Biochemist: The target is a DUF3077 domain-containing protein from Pseudomonas: MFTVKPDIKIEDALVLASEYLSCAAATAYETADNSTLEFRPLARSVVHQIEAARALVEASVAKLEEKYKAP

The starting antibody Fv, numbered sequentially along each chain, is: VH: EVQLVESGGGLVQPGGSLRLSCAASEFTDSPYSMSWVRQAPGKGLEWVSVILAIEYTNYADSVKGRFTISRDSSKNTLYLQMNSLRAEDTAVYYCARATYFFILEYWGQGTLVTVSS VL: DIQMTQPPSPLFASVGDRVTITCRASQSISNKLAWYQQKPGKAPKLLIYKASSLQSGVPSRFSGSGSETEFTLTISSLQPDDFATYYCQQHLRIKFTFGQGTKVEIK

A model of the two together, with the target as the first chain:
């Protein structure tokens, strides 16, 4: 069972989300490699969507780091 | 700065077991992942295992089923249980910590494991 | 698994040279490539991540470029401290794989 702590820091939540996305991508990548030709494009679409979400999460962490360093 | 110190290396016979430890000098509430990376004498770096902040673990194919990574967060200590050791497991074993995006930002000094008759 | 390939070692160079080290991935890794420097008897040190982002405290003569499958680490003017072995590592997907390393030696 997954529960988000109410007082979690934004940076920590994004790091954990990135870890979940990385695990999901690993699973989806394996699934795509073991899919039949008919279903492989769908499985690869899932990989692409997960990786896109991860990229947005990582960019968000970078933006927060810039905010804390800005004068 | 985080300091990582490995221990538990030594000489062991093929088929034997060894447990490596990696102690961190500072506690952090922030999530991080830890990896073991090894380097055989005169050879390059080989990633061995990872444990994520969400407690997911994974292993290089060469060690899967023989090695177990674990962590005791209350002691700031990472472990690698190595079973059924082979001569090709001979290497310096580094622990490393990744804070963002699985880049290995902090490294220990390494501990030598020698598997020999 | 994603295989990382670096050119054969060693690469001979003189102080002041522009040194270029390449790294190829067996499949696209976007920009998720890190470079590490290792000197004998020492642990590796992170230089660059996300292909081109310079780690804090790393001299500006180090730079990285590339994306997808072809990546380059460049030392604009080699210094005595830069004779070392350089490893690339993909940080996109578990299992995180390294290249075999490229040793930069004095000519």
């Amino acid at each position: 069972m997954f529960t988000v702590k109410p007082d979690i820091k934004i940076e920590d939540a994004l790091v954990l989300a990135s870890e979940y996305l990385s695990c999901a991508a690993a699973t989806a990548y394996e699934t795509a490699d073991n899919s039949t030709l008919e279903f492989r494009p769908l499985a690869r679409s899932v990989v692409h969507q997960i990786e896109a979400a991860r990229a947005l999460v990582e960019a968000s962490v970078a933006k927060l780091e810039e905010k804390y360093k800005a004068p | 700065e985080v300091q990582l110190v490995e221990s538990g290396g030594g000489l062991v016979q093929p088929g034997g077991s060894l447990r490596l430890s990696c102690a961190a000098s500072e506690f952090t509430d922030s999530p991080y992942s830890m990896s073991w990376v090894r380097q055989a004498p005169g050879k390059g770096l080989e990633w061995v295992s990872v444990i994520l902040a969400i407690e997911y673990t994974n292993y290089a194919d060469s060690v899967k089923g023989r090695f177990t990574i674990s962590r005791d967060s209350s002691k700031n200590t990472l472990y690698l249980q190595m079973n059924s050791l082979r001569a090709e497991d001979t290497a310096v074993y580094y622990c490393a910590r990744a804070t963002y995006f699985f880049i290995l930002e902090y490294w220990g000094q390494g501990t030598l494991v020698t598997v020999s008759s | 698994d994603i295989q990382m390939t670096q050119p054969p070692s060693p690469l001979f160079a003189s102080v002041g040279d522009r040194v270029t080290i390449t790294c190829r991935a067996s499949q696209s890794i976007s920009n998720k490539l890190a470079w590490y420097q290792q000197k004998p008897g020492k642990a590796p040190k992170l230089l660059i991540y996300k292909a081109s982002s310079l780690q804090s405290g790393v001299p500006s003569r180090f730079s990285g470029s590339g994306s997808e499958t072809e990546f380059t680490l460049t030392i604009s003017s080699l210094q005595p401290d830069d004779f070392a072995t350089y490893y690339c590592q993909q940080h996109l997907r578990i299992k995180f794989t390294f290249g075999q390393g490229t040793k930069v030696e004095i000519k």

Structural biologist: Every structure and change in binding discussed here is a computational prediction, not an experimental observation.

Biochemist: What happens in the first round, with heavy Ile54→His and light Leu92→Tyr?

Structural biologist: The variant badly underperforms the starting design in silico. Originally, heavy Ile54 rests against target Glu19 and Tyr20 and makes a backbone hydrogen bond to that glutamate, while the light Leu92 backbone bonds to target Arg54. The variant cannot be placed reliably, so its contacts offer no explanation.

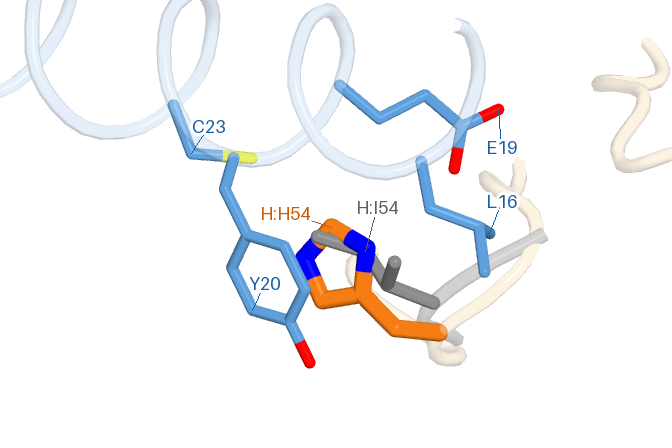
Heavy Ile54→His is overlaid on the earlier pose near target Glu19 and Tyr20, with the old side chain gray, the new one orange and target residues blue. Throughout, dashed lines are the polar contacts of just the one model drawn; the text counts only contacts that most of the models share.

Biochemist: What about heavy Leu52→Phe with light Lys32→Tyr?

Structural biologist: This pair outperforms the start in silico and becomes the best design so far. In CDR-H2, heavy Phe52 keeps leucine's contact with target Glu19 and also reaches Cys23. In CDR-L1, light Tyr32 trades a salt bridge to target Glu58 for a hydrogen bond and lies against Glu58 and Arg54. The rings plausibly cover more helical surface, though their contributions cannot be separated.

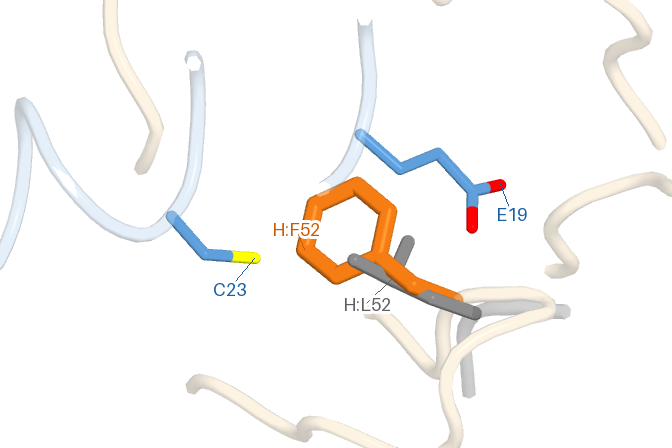
Heavy Leu52→Phe is shown with target Glu19 and Cys23.

Biochemist: On that background, how do heavy Ser30→Arg, heavy Tyr56→Phe and light Leu92→Phe fare?

Structural biologist: They roughly tie with the best design so far and are not kept. Heavy Arg30 turns serine's glancing contact with target Asp12 into a salt bridge, but nearby target Lys9 may repel it. Heavy Phe56 still meets target Cys23, and light Phe92 repeats leucine's contacts with target Glu51 and Arg54.

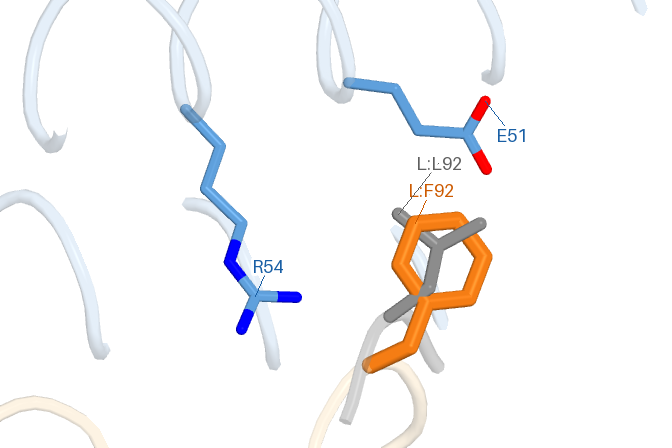
Light Leu92→Phe appears beside target Glu51 and Arg54.

Biochemist: And light Lys50→Arg with light His91→Leu?

Structural biologist: Predicted performance is essentially unchanged, so neither carries forward. Light Lys50 has no stable partner, and arginine only grazes target Ala62. Light position 91 bonds to target Arg54 through its backbone, which leucine also supplies.

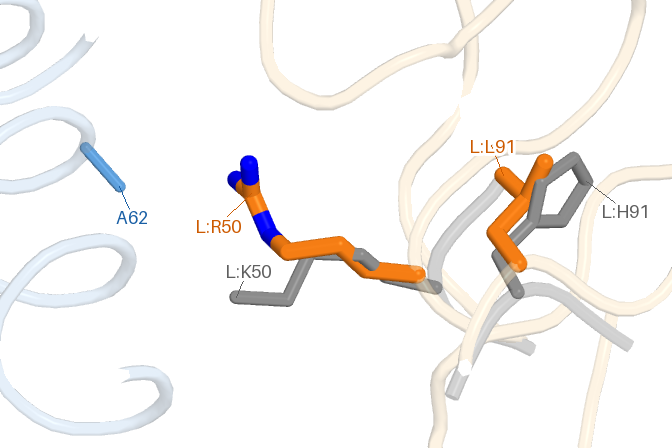
Light His91→Leu and Lys50→Arg are drawn with target Ala62.

Biochemist: What comes of heavy Thr99→Glu with light Leu92→Phe?

Structural biologist: The result is level in silico, and the best design so far stands. Threonine and glutamate at heavy position 99 both just brush target Val15, so the added charge finds no partner. Light Phe92 again preserves leucine's contacts.

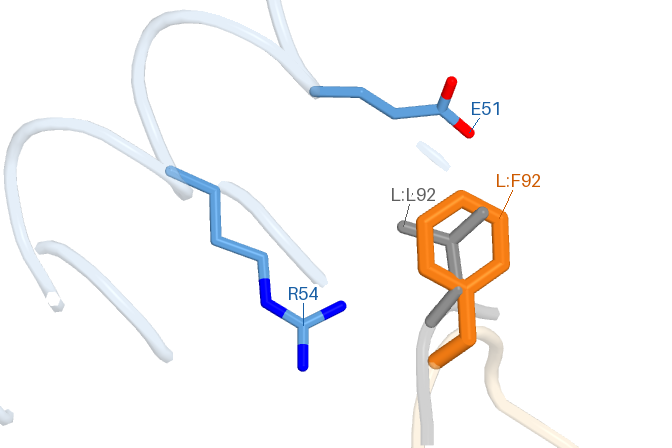
Target Glu51 and Arg54 accompany light Leu92→Phe.

Biochemist: How about heavy Ile54→Gln and heavy Tyr56→Phe?

Structural biologist: They underperform in silico and are dropped. Heavy Gln54 loses isoleucine's hold on target Glu19 and Tyr20, the pose shifts, and heavy Ala53 loses its backbone bond to target Glu19. Heavy Phe56 touches target Ala26 as well as Cys23. Since that phenylalanine also appears in a neutral round, the polar, flexible glutamine is the likelier cause.

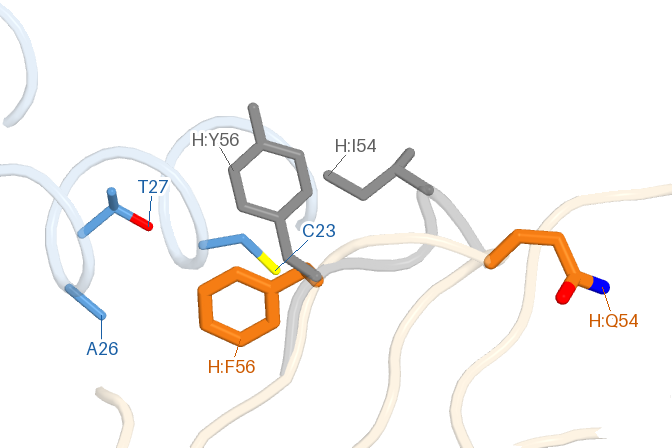
Heavy Tyr56→Phe and Ile54→Gln appear near target Cys23, Ala26 and Thr27, with the old binder overlaid on the new pose.

Biochemist: What do heavy Ser33→Asn and heavy Phe52→Ile do?

Structural biologist: In silico they underperform by a wide margin, and neither stays. Beforehand, heavy Ser33 skims target Glu19, and heavy Phe52 covers target Glu19 and Cys23. Losing the ring may matter, but the variant has no dependable pose to support that idea.

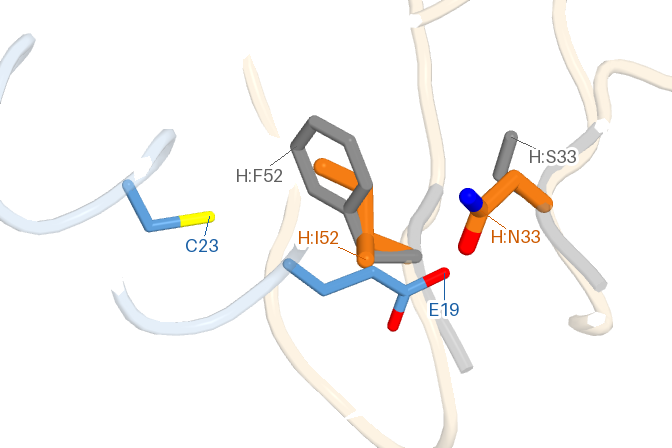
Heavy Phe52→Ile and Ser33→Asn are superimposed on the earlier pose beside target Glu19 and Cys23.

Biochemist: And heavy Ile54→His with heavy Phe101→Asn?

Structural biologist: That combination severely underperforms in silico and is discarded. Heavy His54 retains isoleucine's contacts and adds a hydrogen bond to target Glu19. In CDR-H3, heavy Asn101 exchanges the ring's packing against target Glu58 for a hydrogen bond to Arg54, while neighbouring heavy Tyr100 lets go of target Val61 and Glu65. This suggests that new hydrogen bonds fail to offset a loosened CDR-H3, although neither mutation is isolated.

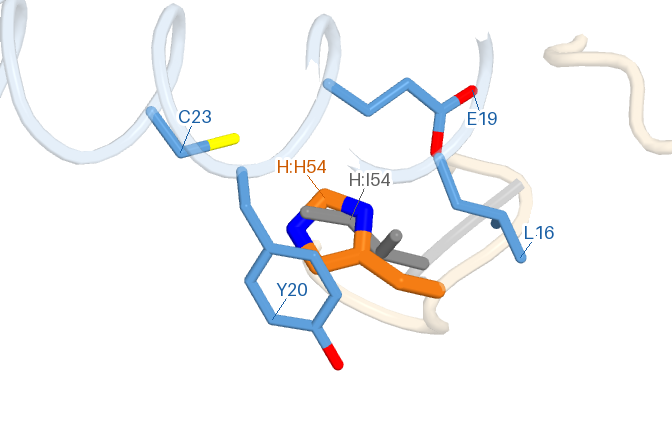
Heavy Ile54→His is shown among target Leu16, Glu19, Tyr20 and Cys23.

Biochemist: What follows from heavy Tyr100→Lys, heavy Phe102→His and light Leu92→Phe?

Structural biologist: Together they outperform the best design so far in silico, and all three carry forward. Heavy Tyr100 lies against target Val15, Val61 and Glu65, hydrogen-bonding to the last; lysine instead forms a salt bridge with that glutamate. Heavy Phe102 contacts target Glu19, Ser22 and Arg54, whereas histidine concentrates on the serine and hydrogen-bonds to it. Light Phe92 keeps leucine's contacts, as in its neutral rounds, so I suspect the better polar matching in CDR-H3 matters most.

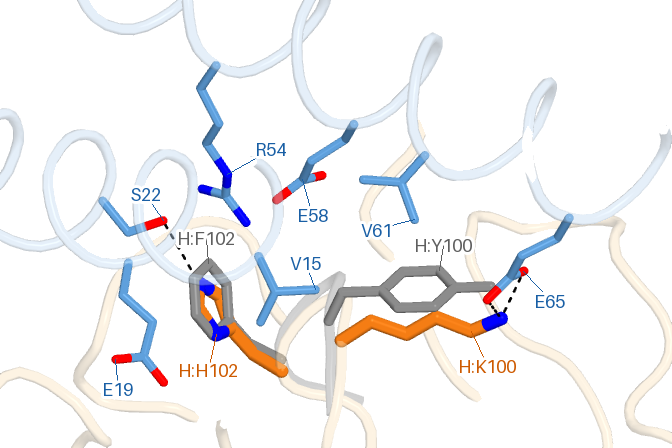
Heavy Phe102→His and Tyr100→Lys are drawn with target residues including Ser22, Val61 and Glu65.

Biochemist: From there, what about heavy Ser30→Arg with light Lys50→Arg?

Structural biologist: The variant outperforms in silico, becoming the best design so far. Heavy Arg30 replaces serine's hydrogen bond to target Asp12 with salt bridges to Glu11 and Asp12, despite nearby Lys9. Light Lys50 grazes target Glu58, and arginine extends that faint contact to Ala59 and Ala62. Elsewhere, heavy Lys100 pairs with target Glu11, heavy Phe101 reaches target Ala62, and light Tyr49 bonds to target Glu65. Each arginine also features in a neutral round, so the benefit may depend on their pairing or on the altered CDR-H3.

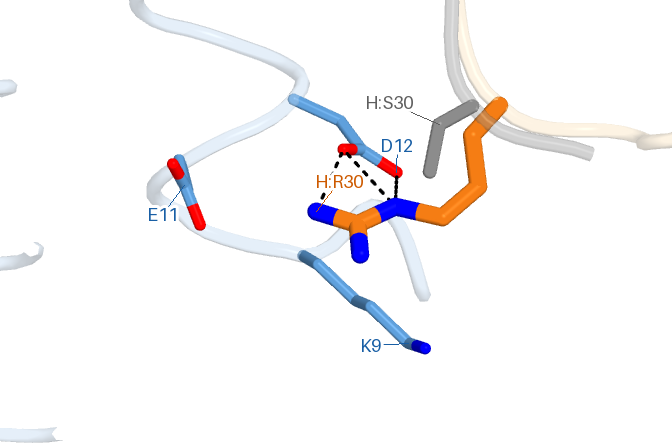
Heavy Ser30→Arg appears with target Lys9, Glu11 and Asp12.

Biochemist: How does the round with heavy His102→Tyr and light Tyr32→Lys go?

Structural biologist: It underperforms in silico, so both are set aside. Heavy Tyr102 bonds to target Ser22, as histidine does, and adds hydrogen bonds to Ser18 and the Glu19 backbone. Light Lys32 regains its salt bridge to target Glu58 but gives up tyrosine's packing against Arg54. Losses elsewhere, including the bridge from heavy Lys100 to target Glu11, may outweigh these additions, but the contacts give no clear answer.

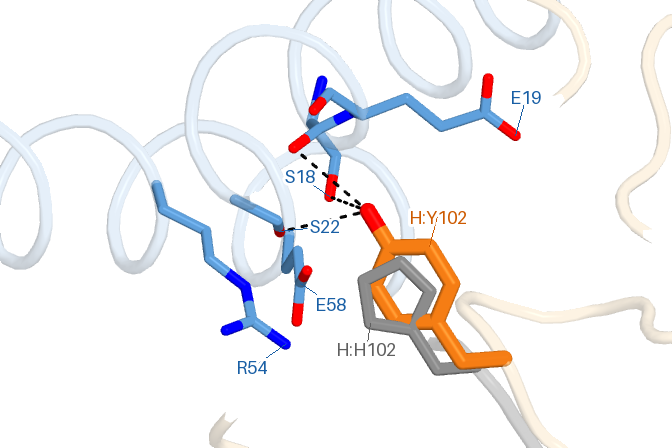
Heavy His102→Tyr is shown near target Ser18, Glu19 and Ser22.

Biochemist: What about heavy Arg30→Leu, heavy Ala53→Gly and light Phe92→Arg?

Structural biologist: These greatly underperform in silico, and none is retained. Heavy Leu30 cannot form arginine's salt bridges to target Glu11 and Asp12. Heavy Gly53 loses alanine's backbone bond to target Glu19, perhaps because glycine loosens the loop. Light Arg92 replaces packing against target Glu51 with salt bridges to Glu51 and Glu58, but sits near the target's positive Arg54. The pose also shifts, making blame hard to assign.

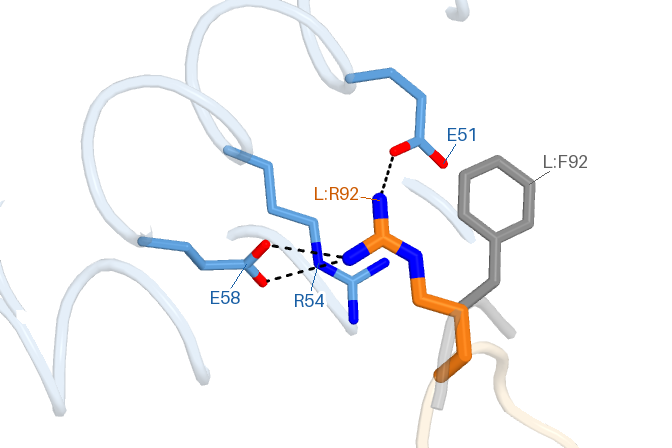
Light Phe92→Arg is drawn with target Glu51, Arg54 and Glu58.

Biochemist: And heavy Pro31→Leu, heavy Ile54→Val and light Arg50→His?

Structural biologist: The set underperforms sharply in silico, leaving the best design so far in place. Heavy Pro31 nestles against target Asp12, Val15 and Leu16, whereas leucine finds no lasting contact. The shorter heavy Val54 keeps target Tyr20 but loses Glu19 and Cys23. Light His50 turns a faint contact with target Glu58 into a hydrogen bond, apparently too little compensation.

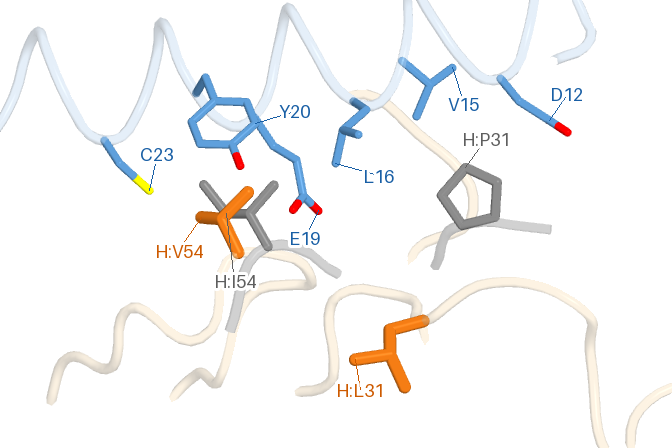
Heavy Ile54→Val and Pro31→Leu appear with target Asp12, Val15, Leu16, Glu19, Tyr20 and Cys23.

Biochemist: How do heavy Pro31→Val and light Tyr49→His compare?

Structural biologist: They heavily underperform in silico and are not adopted. Heavy Val31 touches the same target residues as proline, while light His49, in the framework, loses tyrosine's hydrogen bond and packing with target Glu65. That loss could matter, as could proline's rigidity, but the contacts alone hardly explain so large a drop.

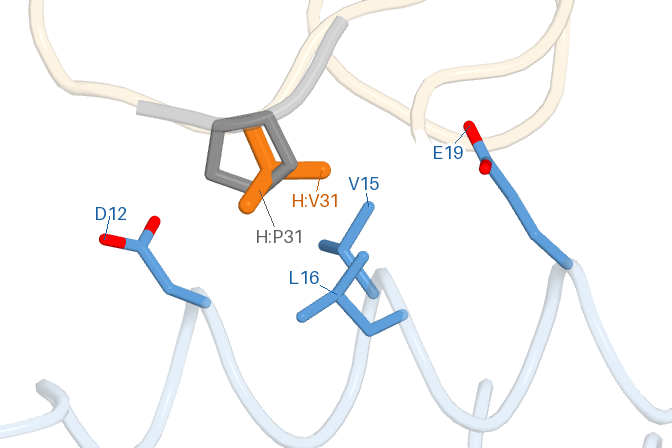
Heavy Pro31→Val is shown beside target Asp12, Val15 and Leu16.

Biochemist: What happens with heavy Phe52→Met and light Tyr49→Arg?

Structural biologist: This pair underperforms in silico and is left out. Heavy Met52 keeps the ring's partners, target Glu19 and Cys23. Light Arg49 loses tyrosine's contact with target Glu65 despite its complementary charge, and heavy His102 no longer bonds to target Ser22. Flexible side chains may support this interface less well than the rings.

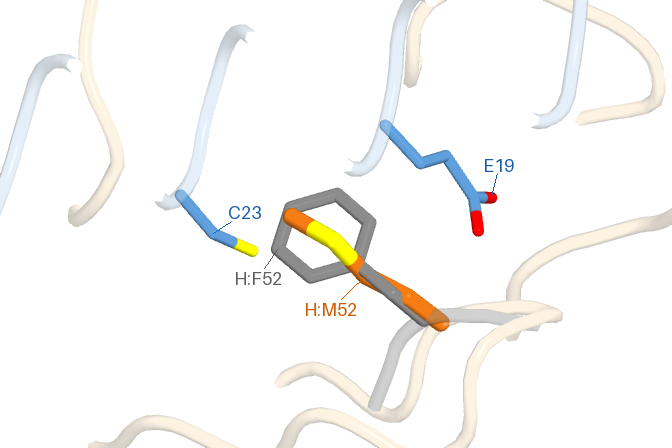
Heavy Phe52→Met is drawn beside target Glu19 and Cys23.

Biochemist: Which design is best overall?

Structural biologist: The one carrying heavy Ser30→Arg, Leu52→Phe, Tyr100→Lys and Phe102→His, with light Lys32→Tyr, Lys50→Arg and Leu92→Phe. It far outperforms the start in silico, and its interface is confidently predicted.

Its sequence is: VH: EVQLVESGGGLVQPGGSLRLSCAASEFTDRPYSMSWVRQAPGKGLEWVSVIFAIEYTNYADSVKGRFTISRDSSKNTLYLQMNSLRAEDTAVYYCARATKFHILEYWGQGTLVTVSS VL: DIQMTQPPSPLFASVGDRVTITCRASQSISNYLAWYQQKPGKAPKLLIYRASSLQSGVPSRFSGSGSETEFTLTISSLQPDDFATYYCQQHFRIKFTFGQGTKVEIK

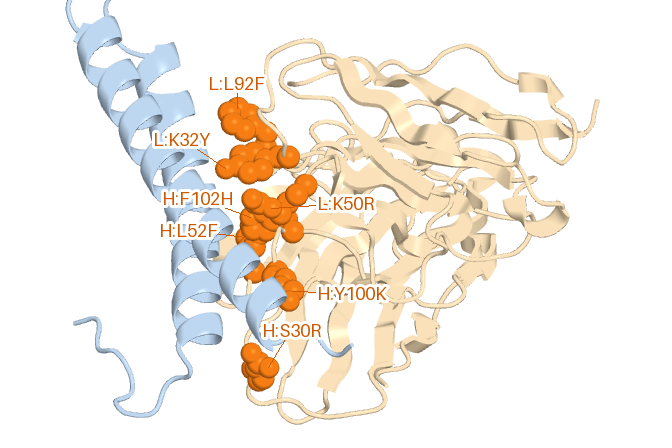
The whole complex shows the target in pale blue and the binder in pale orange, with side chains that differ from the start as orange spheres.

Biochemist: So what does this target want from a binder?

Structural biologist: The predictions favor snug nonpolar packing along the target helix from Asp12 to Cys23: proline at heavy 31, an aromatic ring at heavy 52 and isoleucine at heavy 54, with the backbones of heavy 53 and 54 bonding to target Glu19. They favor positive side chains at heavy 30 and 100 for target Glu11, Asp12 and Glu65, and a compact hydrogen-bonding ring at heavy 102 for target Ser22. Along the target stretch from Arg54 to Glu65, they prefer aromatics at heavy 101, light 32 and light 49. Light 91 and 92 bond to target Arg54 through their backbones and tolerate some nonpolar substitutions.

Because the mutations come in groups, these preferences are inferences. The predictions argue against replacing heavy Pro31 or Ile54, putting glycine at heavy 53, or adding hydrogen bonds and salt bridges at the expense of that core packing.